# Designing a minibinder for a YdhG-like protein

The target is a YdhG-like domain-containing protein from Caulobacteraceae.

Target sequence: MAEPKTQPTDADPVAFLDAKAPEKMRADAQTLLRLFAEVTGEPPVVWGTSLIGFGRYTYLSGNTTVQWPLSAFAVRSAALTLYVLASASEQADHLARLGKHTTGGGCLYIKRLSEVDVDVLREIIATAFGLMTARHLSS

Starting binder sequence: DPKVRRFLDFFRRMVREHGDASAEEAAQMLGEARLPELRAETDPERRRRLARLMVREMRELRRRFAQ

Predicted structure:
């Protein structure tokens, strides 16, 4: 039975983002790291090769116990990818006030943090983390 | 709902066994995003349409993650 490729690591999240992020996105990536940590109250952990995660839950997939972060973001070449829309309906008013973004597949995509209202983004992260925490409380 | 759970387990497991790390990320996040809708939808045909939508969304997510 195959184990997940996405596992928590001991990598330093600051160094990971400095190495991973395109130069134009590095400052935003470090800002997002601090923002998620502040809002969730969780230490950042690098998962696999791409994710910065905050908090954890487990679930059973077949006979394999899988762990996954409760909230996360990744820096991709085209945009900051925020895993914060596990319940998009709960975020609709926030998204209307956020500023420039796109969405798809449970993800929020932001090219530059200067194009969004950071206080609204804090609310989005808080709402997402709270919903995911409640959804997975007993896992 | 055991049918929703079995669908998501199959979807995630197939990606875990045959996909790369970016496919795992996409499948997990999409599954969490669509779970409430899958649970709330009682009509089998509409649930199947949602499942087909998830397959298409998976392809789009993988394109974004490969960039």
């Amino acid at each position: 039975m195959a184990e997940p490729k996405t596992q928590p690591t001991d990598a330093d999240p600051v160094a990971f983002l400095d190495a991973k992020a395109p130069e134009k996105m590095r400052a935003d990536a470090q800002t997002l790291l601090r923002l998620f940590a502040e809002v969730t109250g969780e230490p950042p952990v690098v998962w696999g090769t791409s994710l910065i995660g905050f908090g954890r839950y487990t679930y059973l997939s077949g006979n394999t116990t899988v762990q996954w972060p409760l909230s996360a973001f990744a820096v991709r070449s085209a945009a900051l990818t925020l895993y914060v829309l596990a319940s998009a309906s709960e975020q609709a008013d926030h998204l209307a006030r956020l500023g420039k973004h796109t969405t798809g597949g449970g993800c929020l995509y932001i090219k530059r943090l200067s194009e969004v209202d950071v206080d609204v983004l804090r609310e989005i992260i808080a709402t997402a983390f709270g919903l995911m925490t409640a959804r997975h409380l007993s896992s | 709902d055991p049918k929703v759970r079995r669908f998501l387990d199959f979807f995630r497991r197939m990606v875990r066994e045959h996909g790369d790390a970016s496919a795992e990320e996409a499948a997990q996040m999409l599954g969490e995003a669509r779970l409430p809708e899958l649970r709330a939808e009682t009509d089998p045909e509409r649930r199947r349409r949602l499942a087909r939508l998830m397959v298409r969304e998976m392809r789009e997510l993988r394109r974004r993650f490969a960039q």

All structures and outcomes here come from computed predictions, not from measurements of binding.

## p.Ser22Glu/p.Glu25Met/p.Gln28His

What do these replacements in the binder's second helix do? Ser22 has no stable partner, Glu25 meets target Leu51, Trp68 and Arg76, and Gln28 hydrogen-bonds to target Tyr57 and Tyr59.

Predicted affinity rises sharply, and this design becomes the current lead. The binder shifts, and Glu22 takes over the salt bridge to target Arg76. Met25 nestles among target Leu51, Trp68, Pro69 and Tyr83, while His28 keeps the Tyr57 bond. Moving the charge out of a hydrophobic patch probably helps, though no replacement is tested alone.

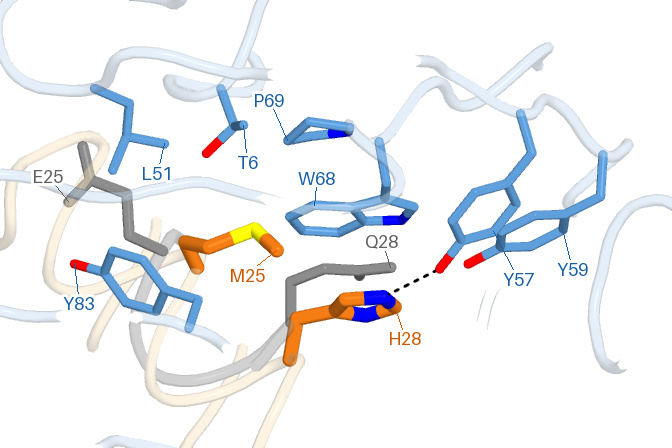
The p.Glu25Met/p.Gln28His sites, with old side chains gray, new ones orange and target residues, including Leu51, Tyr57, Trp68 and Tyr83, blue. Each close-up shows one of several predicted models, with close polar atoms joined by dashes; the discussion ignores those that don't recur across predictions.

## p.Asp20Ala/p.His28Glu/p.Arg64Thr

How does the binder respond to redistributed charges? Its loop residue Asp20 pairs with target Arg76, His28 meets target Tyr57 and Trp68, and Arg64 in helix 3 rests on target Tyr109.

Predicted binding is much weaker, and the binder cannot be placed reliably. Losing a salt bridge and setting a carboxylate beside an aromatic ring could both contribute.

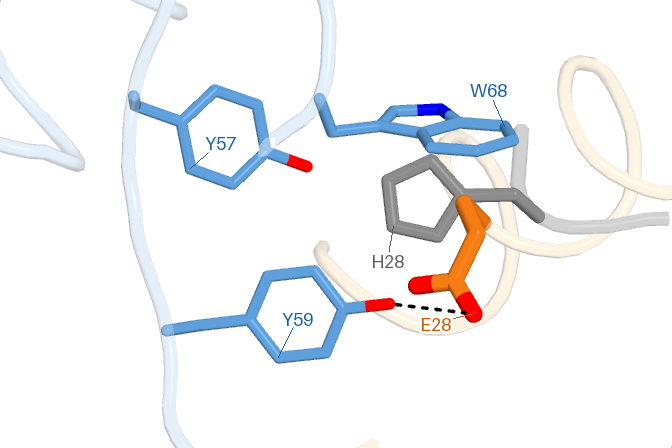
The p.His28Glu site with target Tyr57, Tyr59 and Trp68.

## p.Glu17Val

Does valine matter in helix 1, where binder Glu17 only grazes target Lys5?

Predicted binding is essentially unchanged, so the current lead keeps glutamate. Val17 merely brushes target Ala2 and Lys5, suggesting that the position is too peripheral to count for much.

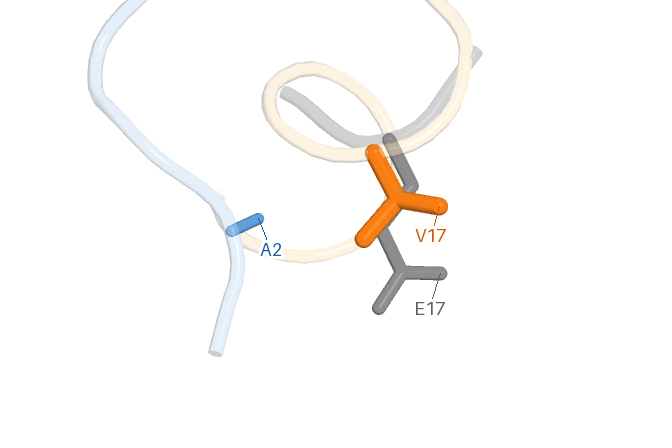
The p.Glu17Val site near target Ala2.

## p.Lys3Ile

What happens when isoleucine replaces binder Lys3, a helix 1 residue with no lasting target contact?

Predicted binding is improved, and Ile3 joins the current lead. It makes no lasting contact either. Elsewhere, binder Arg12 gains packing against target Ala2, and binder Ala21 loses a backbone hydrogen bond to target Thr6. These contacts do not clearly explain the gain.

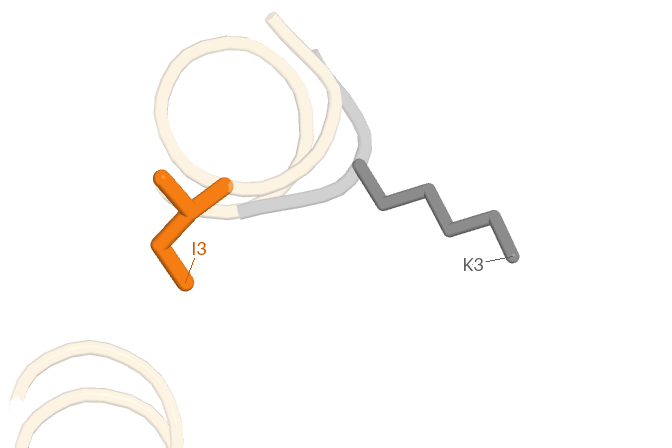
The p.Lys3Ile site, with no target residue near enough to draw.

## p.Glu22His

Can histidine stand in for binder Glu22, which lies against target Ser50 and Ala74 and forms a salt bridge with Arg76?

Predicted affinity falls. His22 still touches target Arg76 and hydrogen-bonds to target Tyr83, but the salt bridge is gone. A mostly neutral ring apparently suits the arginine less well than a carboxylate does.

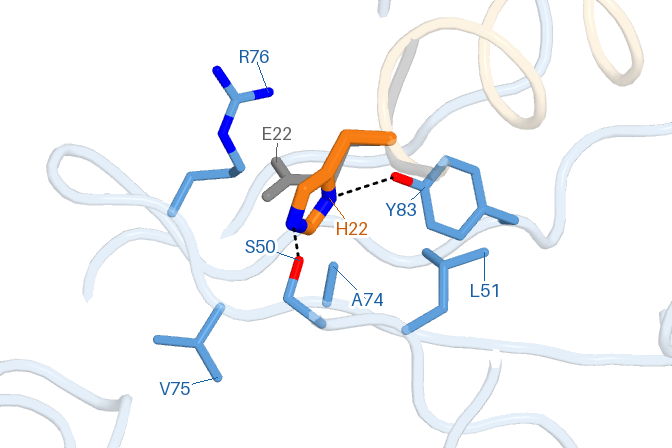
The p.Glu22His site among target Ser50, Ala74, Arg76 and Tyr83.

## p.His28Leu/p.Glu32Ile/p.Arg64Val

What if these polar binder residues turn aliphatic? His28 bonds to target Tyr57, and Arg64 leans on target Tyr109. Glu32, in helix 2, touches target Met132, pairs with Arg135 and hydrogen-bonds to His136.

The variant is far inferior by the score. Leu28 still meets target Trp68 and Ile32 meets target Ala86 and Met132, but their side-chain polar bonds disappear. Val64 leaves target Tyr109. Hydrophobic packing seems unable to repay the combined losses.

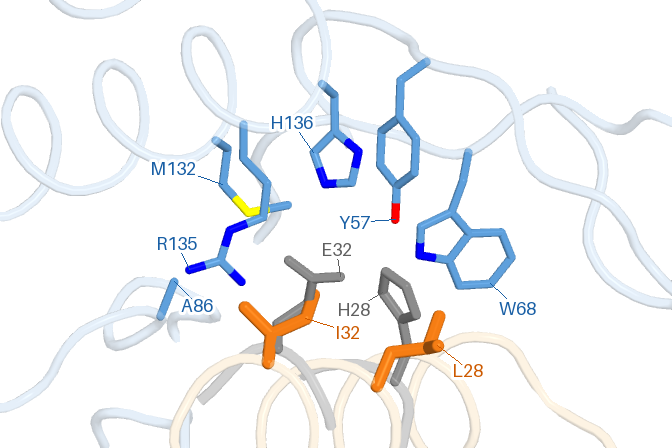
The p.His28Leu/p.Glu32Ile sites with target Tyr57, Trp68, Met132, Arg135 and His136.

## p.Met25Leu/p.Leu30Ser/p.Leu61Trp

What comes of reshaping the binder's hydrophobic residues? Met25 fills the patch around target Trp68, Leu30 in helix 2 skims target Gly105 and Gly106, and Leu61 in helix 3 just reaches target Tyr109.

Predicted binding is greatly reduced, with no dependable model of the complex. Branched leucine may fit less well than flexible methionine, or serine and tryptophan may disturb packing between the binder's helices.

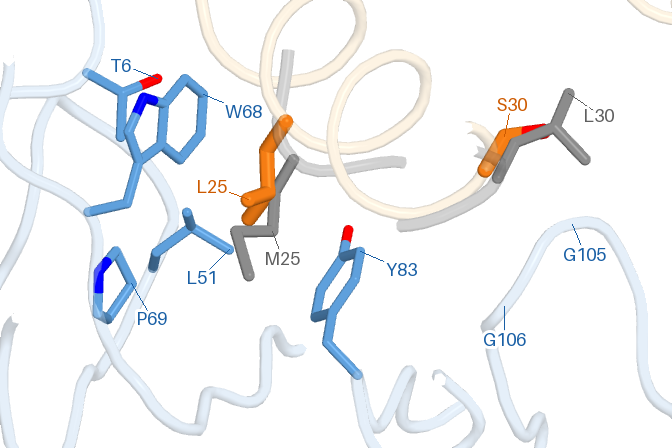
The p.Met25Leu/p.Leu30Ser sites with target Leu51, Trp68, Tyr83 and Gly105.

## p.Ala21Ser/p.Glu24Asp/p.Pro36Asp

How do replacements at both ends of binder helix 2 fare? Ala21 sits against target Thr6 and Leu51. Glu24 touches target Pro4 and Trp68 and hydrogen-bonds to the backbone of Lys5 and Thr6, while Pro36 grazes target Arg135.

Together they are expected to hurt considerably. Ser21 retains only target Leu51, and Asp24 loses the backbone bonds, although Asp36 gains links to target Ser87 and Arg135. Aspartate may be too short to hold the target's N-terminal loop from position 24.

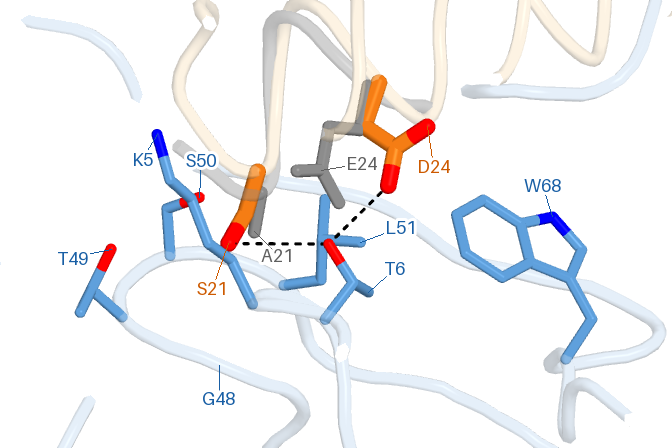
The p.Ala21Ser/p.Glu24Asp sites beside target Lys5, Thr6, Leu51 and Trp68.

## p.Glu32Arg/p.Ala33Thr/p.Glu57His

What follows a charge reversal at binder Glu32, the partner of target Arg135? Also replaced are binder Ala33, against target Ala86, and Glu57 in helix 3, against target Gly105.

Predicted affinity falls steeply. Arg32 meets target Tyr59 and His136 without a salt bridge, Thr33 bonds to the backbone of target Ala86, and His57 stays on Gly105. Repulsion between Arg32 and target Arg135 is one plausible cause.

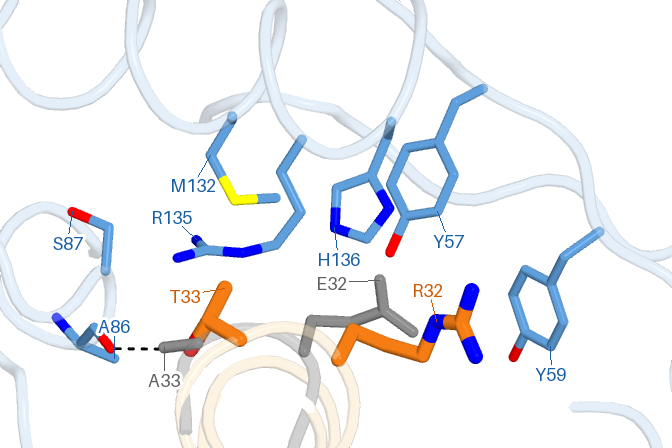
The p.Glu32Arg/p.Ala33Thr sites with target Tyr59, Ala86, Arg135 and His136, the old binder overlaid on the new pose.

## p.Ala26Leu/p.Leu30Phe/p.Glu37Tyr

What does extra bulk on binder helix 2 do? The existing contacts are faint: Ala26 with target Tyr83 and Cys107, Leu30 with target Gly105 and Gly106, and Glu37 with target Ala88.

By the score, the result is much inferior. Phe30 settles on target Gly105 and Tyr37 bonds to target Ser87, but Leu26 gains little. Binder Phe11, Arg12 and Val15 lose contacts, so the bulk may ease helix 1 away from the target.

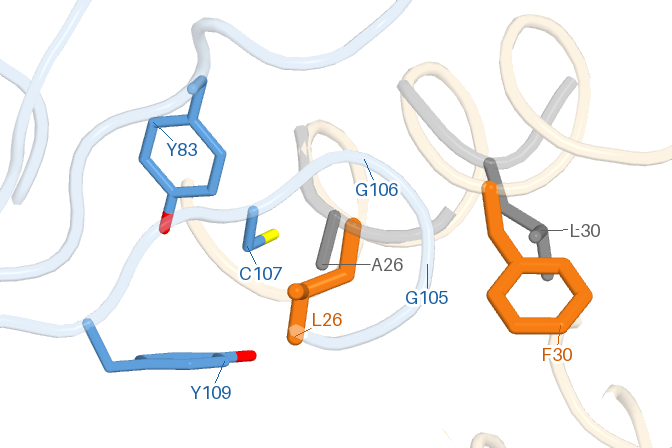
The p.Ala26Leu/p.Leu30Phe sites with target Tyr83, Gly105, Cys107 and Tyr109.

## p.Arg12Leu/p.Met29Ala/p.Glu32Trp

How does the binder take a mix of size and charge changes? Arg12 in helix 1 touches target Ala2, Met29 in helix 2 lies against target Tyr83, Ala86 and Gly106, and Glu32 pairs with target Arg135.

Predicted binding is far weaker, and no trustworthy arrangement emerges. Alanine could leave a hollow in the interface, and tryptophan cannot form the salt bridge, but their shares of the loss are unknown.

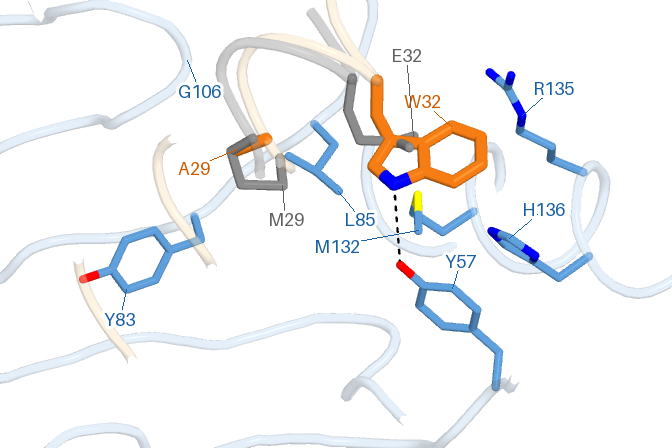
The p.Met29Ala/p.Glu32Trp sites with target Tyr83, Gly106, Met132 and Arg135.

## p.Glu22Ser/p.Met25Glu/p.Pro36Leu

What if binder positions 22 and 25 revert while Pro36 becomes leucine? Glu22 pairs with target Arg76, Met25 occupies the patch around target Trp68, and Pro36 lightly touches target Arg135.

The combination is expected to hurt badly, and the binder's placement becomes uncertain. This fits a preference for acid at 22 and a hydrophobic residue at 25, though Leu36 may also contribute.

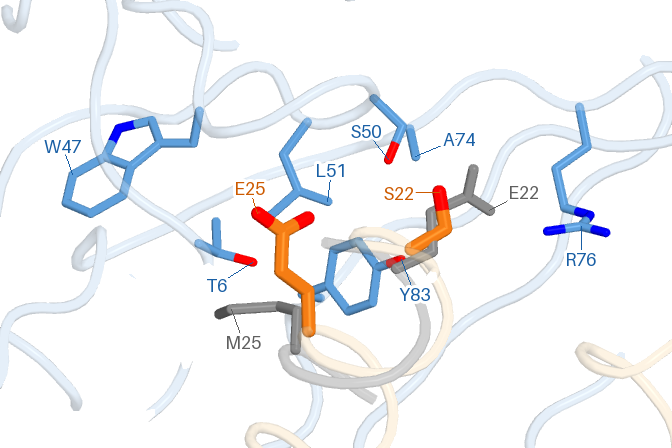
The p.Glu22Ser/p.Met25Glu sites with target Leu51, Arg76 and Tyr83, the variant overlaid on the earlier pose.

## p.Leu30Lys/p.Glu32Ser/p.Glu37Arg

Does a more positive helix 2 suit the target? Binder Leu30 and Glu37 sit at the fringe, by target Gly105 and Ala88 respectively, while Glu32 engages target Arg135 and His136.

Predicted binding is sharply reduced, leaving no reliable contacts to inspect. Removing acids and adding bases probably makes this stretch a poor match for target Arg135.

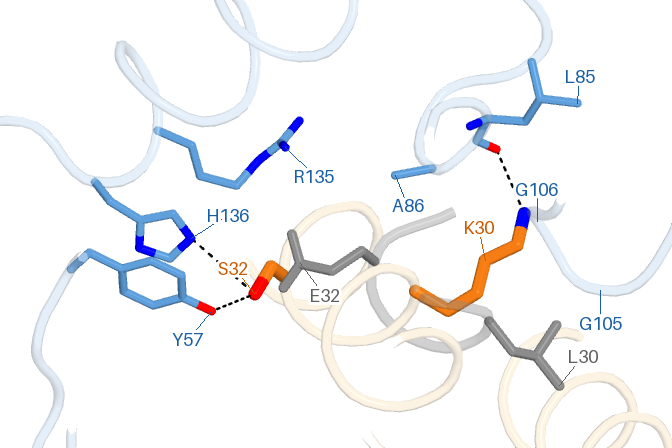
The p.Leu30Lys/p.Glu32Ser sites with target Gly105, Gly106, Arg135 and His136.

## p.Leu61Ala

What is the effect of trimming binder Leu61, which scarcely reaches target Tyr109?

Predicted binding is weaker. Ala61 has no persistent target contact, and binder Arg12 leaves target Ala2. So little direct contact is lost that leucine may act mainly by supporting the binder's fold.

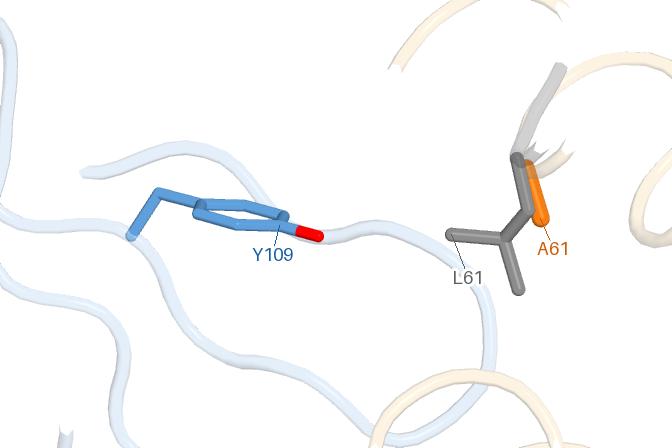
The p.Leu61Ala site near target Tyr109.

## p.Ala33Ile

How does a larger side chain fare at binder Ala33, which rests against target Ala86?

Predicted affinity falls a long way, and the complex cannot be modelled with confidence. As this is the only replacement, the likely inference is that bulky, β-branched isoleucine does not fit so close to the target loop.

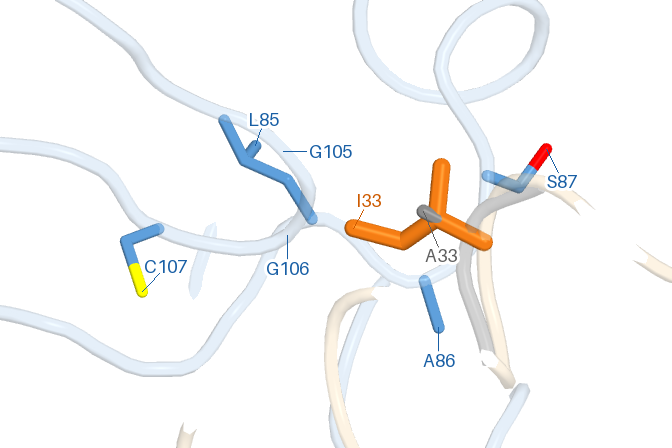
The p.Ala33Ile site with target Leu85, Ala86 and Ser87, the variant overlaid on the earlier pose.

## p.His28Met

Can methionine take the place of binder His28, which hydrogen-bonds to target Tyr57 and lies against Trp68?

The two designs are about level by the score, and the current lead keeps histidine. Met28 gives up the hydrogen bond but contacts target Tyr59 as well as Trp68. The bond appears dispensable, at least when other packing takes its place.

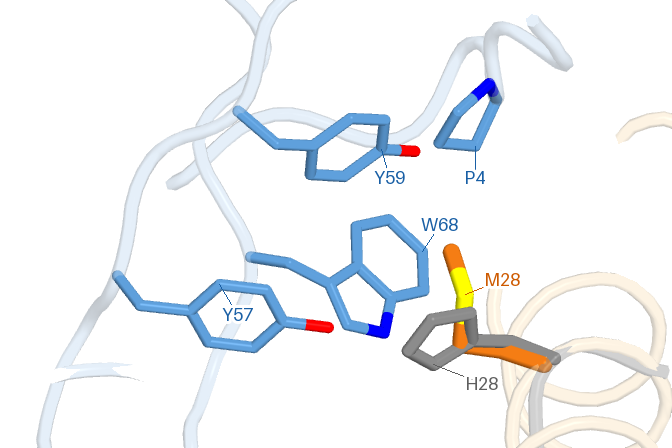
The p.His28Met site with target Pro4, Tyr57, Tyr59 and Trp68.

## The resulting design and the target's preferences

The best design carries p.Lys3Ile/p.Ser22Glu/p.Glu25Met/p.Gln28His, from the first and fourth steps. Its predicted binding is far stronger than the starting binder's, and its interface is modelled with confidence.

Final binder sequence: DPIVRRFLDFFRRMVREHGDAEAEMAAHMLGEARLPELRAETDPERRRRLARLMVREMRELRRRFAQ

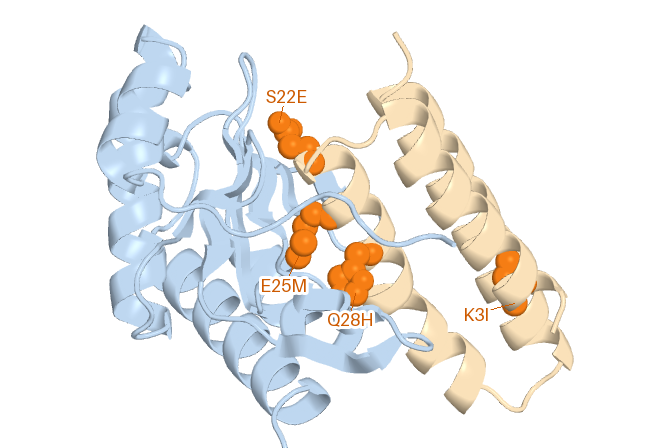
The whole final complex, with the target pale blue, the binder pale orange and side chains that differ from the start as orange spheres.

The predictions favor an interface carried by binder helix 2, with a hydrophobic centre flanked by acids. Met25 and Met29 cover the target surface around Leu51, Trp68 and Tyr83, and either histidine or methionine serves at position 28. Glu22 pairs with target Arg76, Glu24 holds the target's N-terminal backbone, and Glu32 pairs with target Arg135. Of these acids, only Glu22 is tested alone, and the evidence for both central methionines also comes from combined replacements.

The predictions also favor small alanine at binder position 33, leucine over alanine at 61 and, for unclear reasons, isoleucine over lysine at 3. They argue against removing or shortening the anchoring acids, placing charge at 25, adding positive charge near target Arg135 and crowding the target loop around Ala86.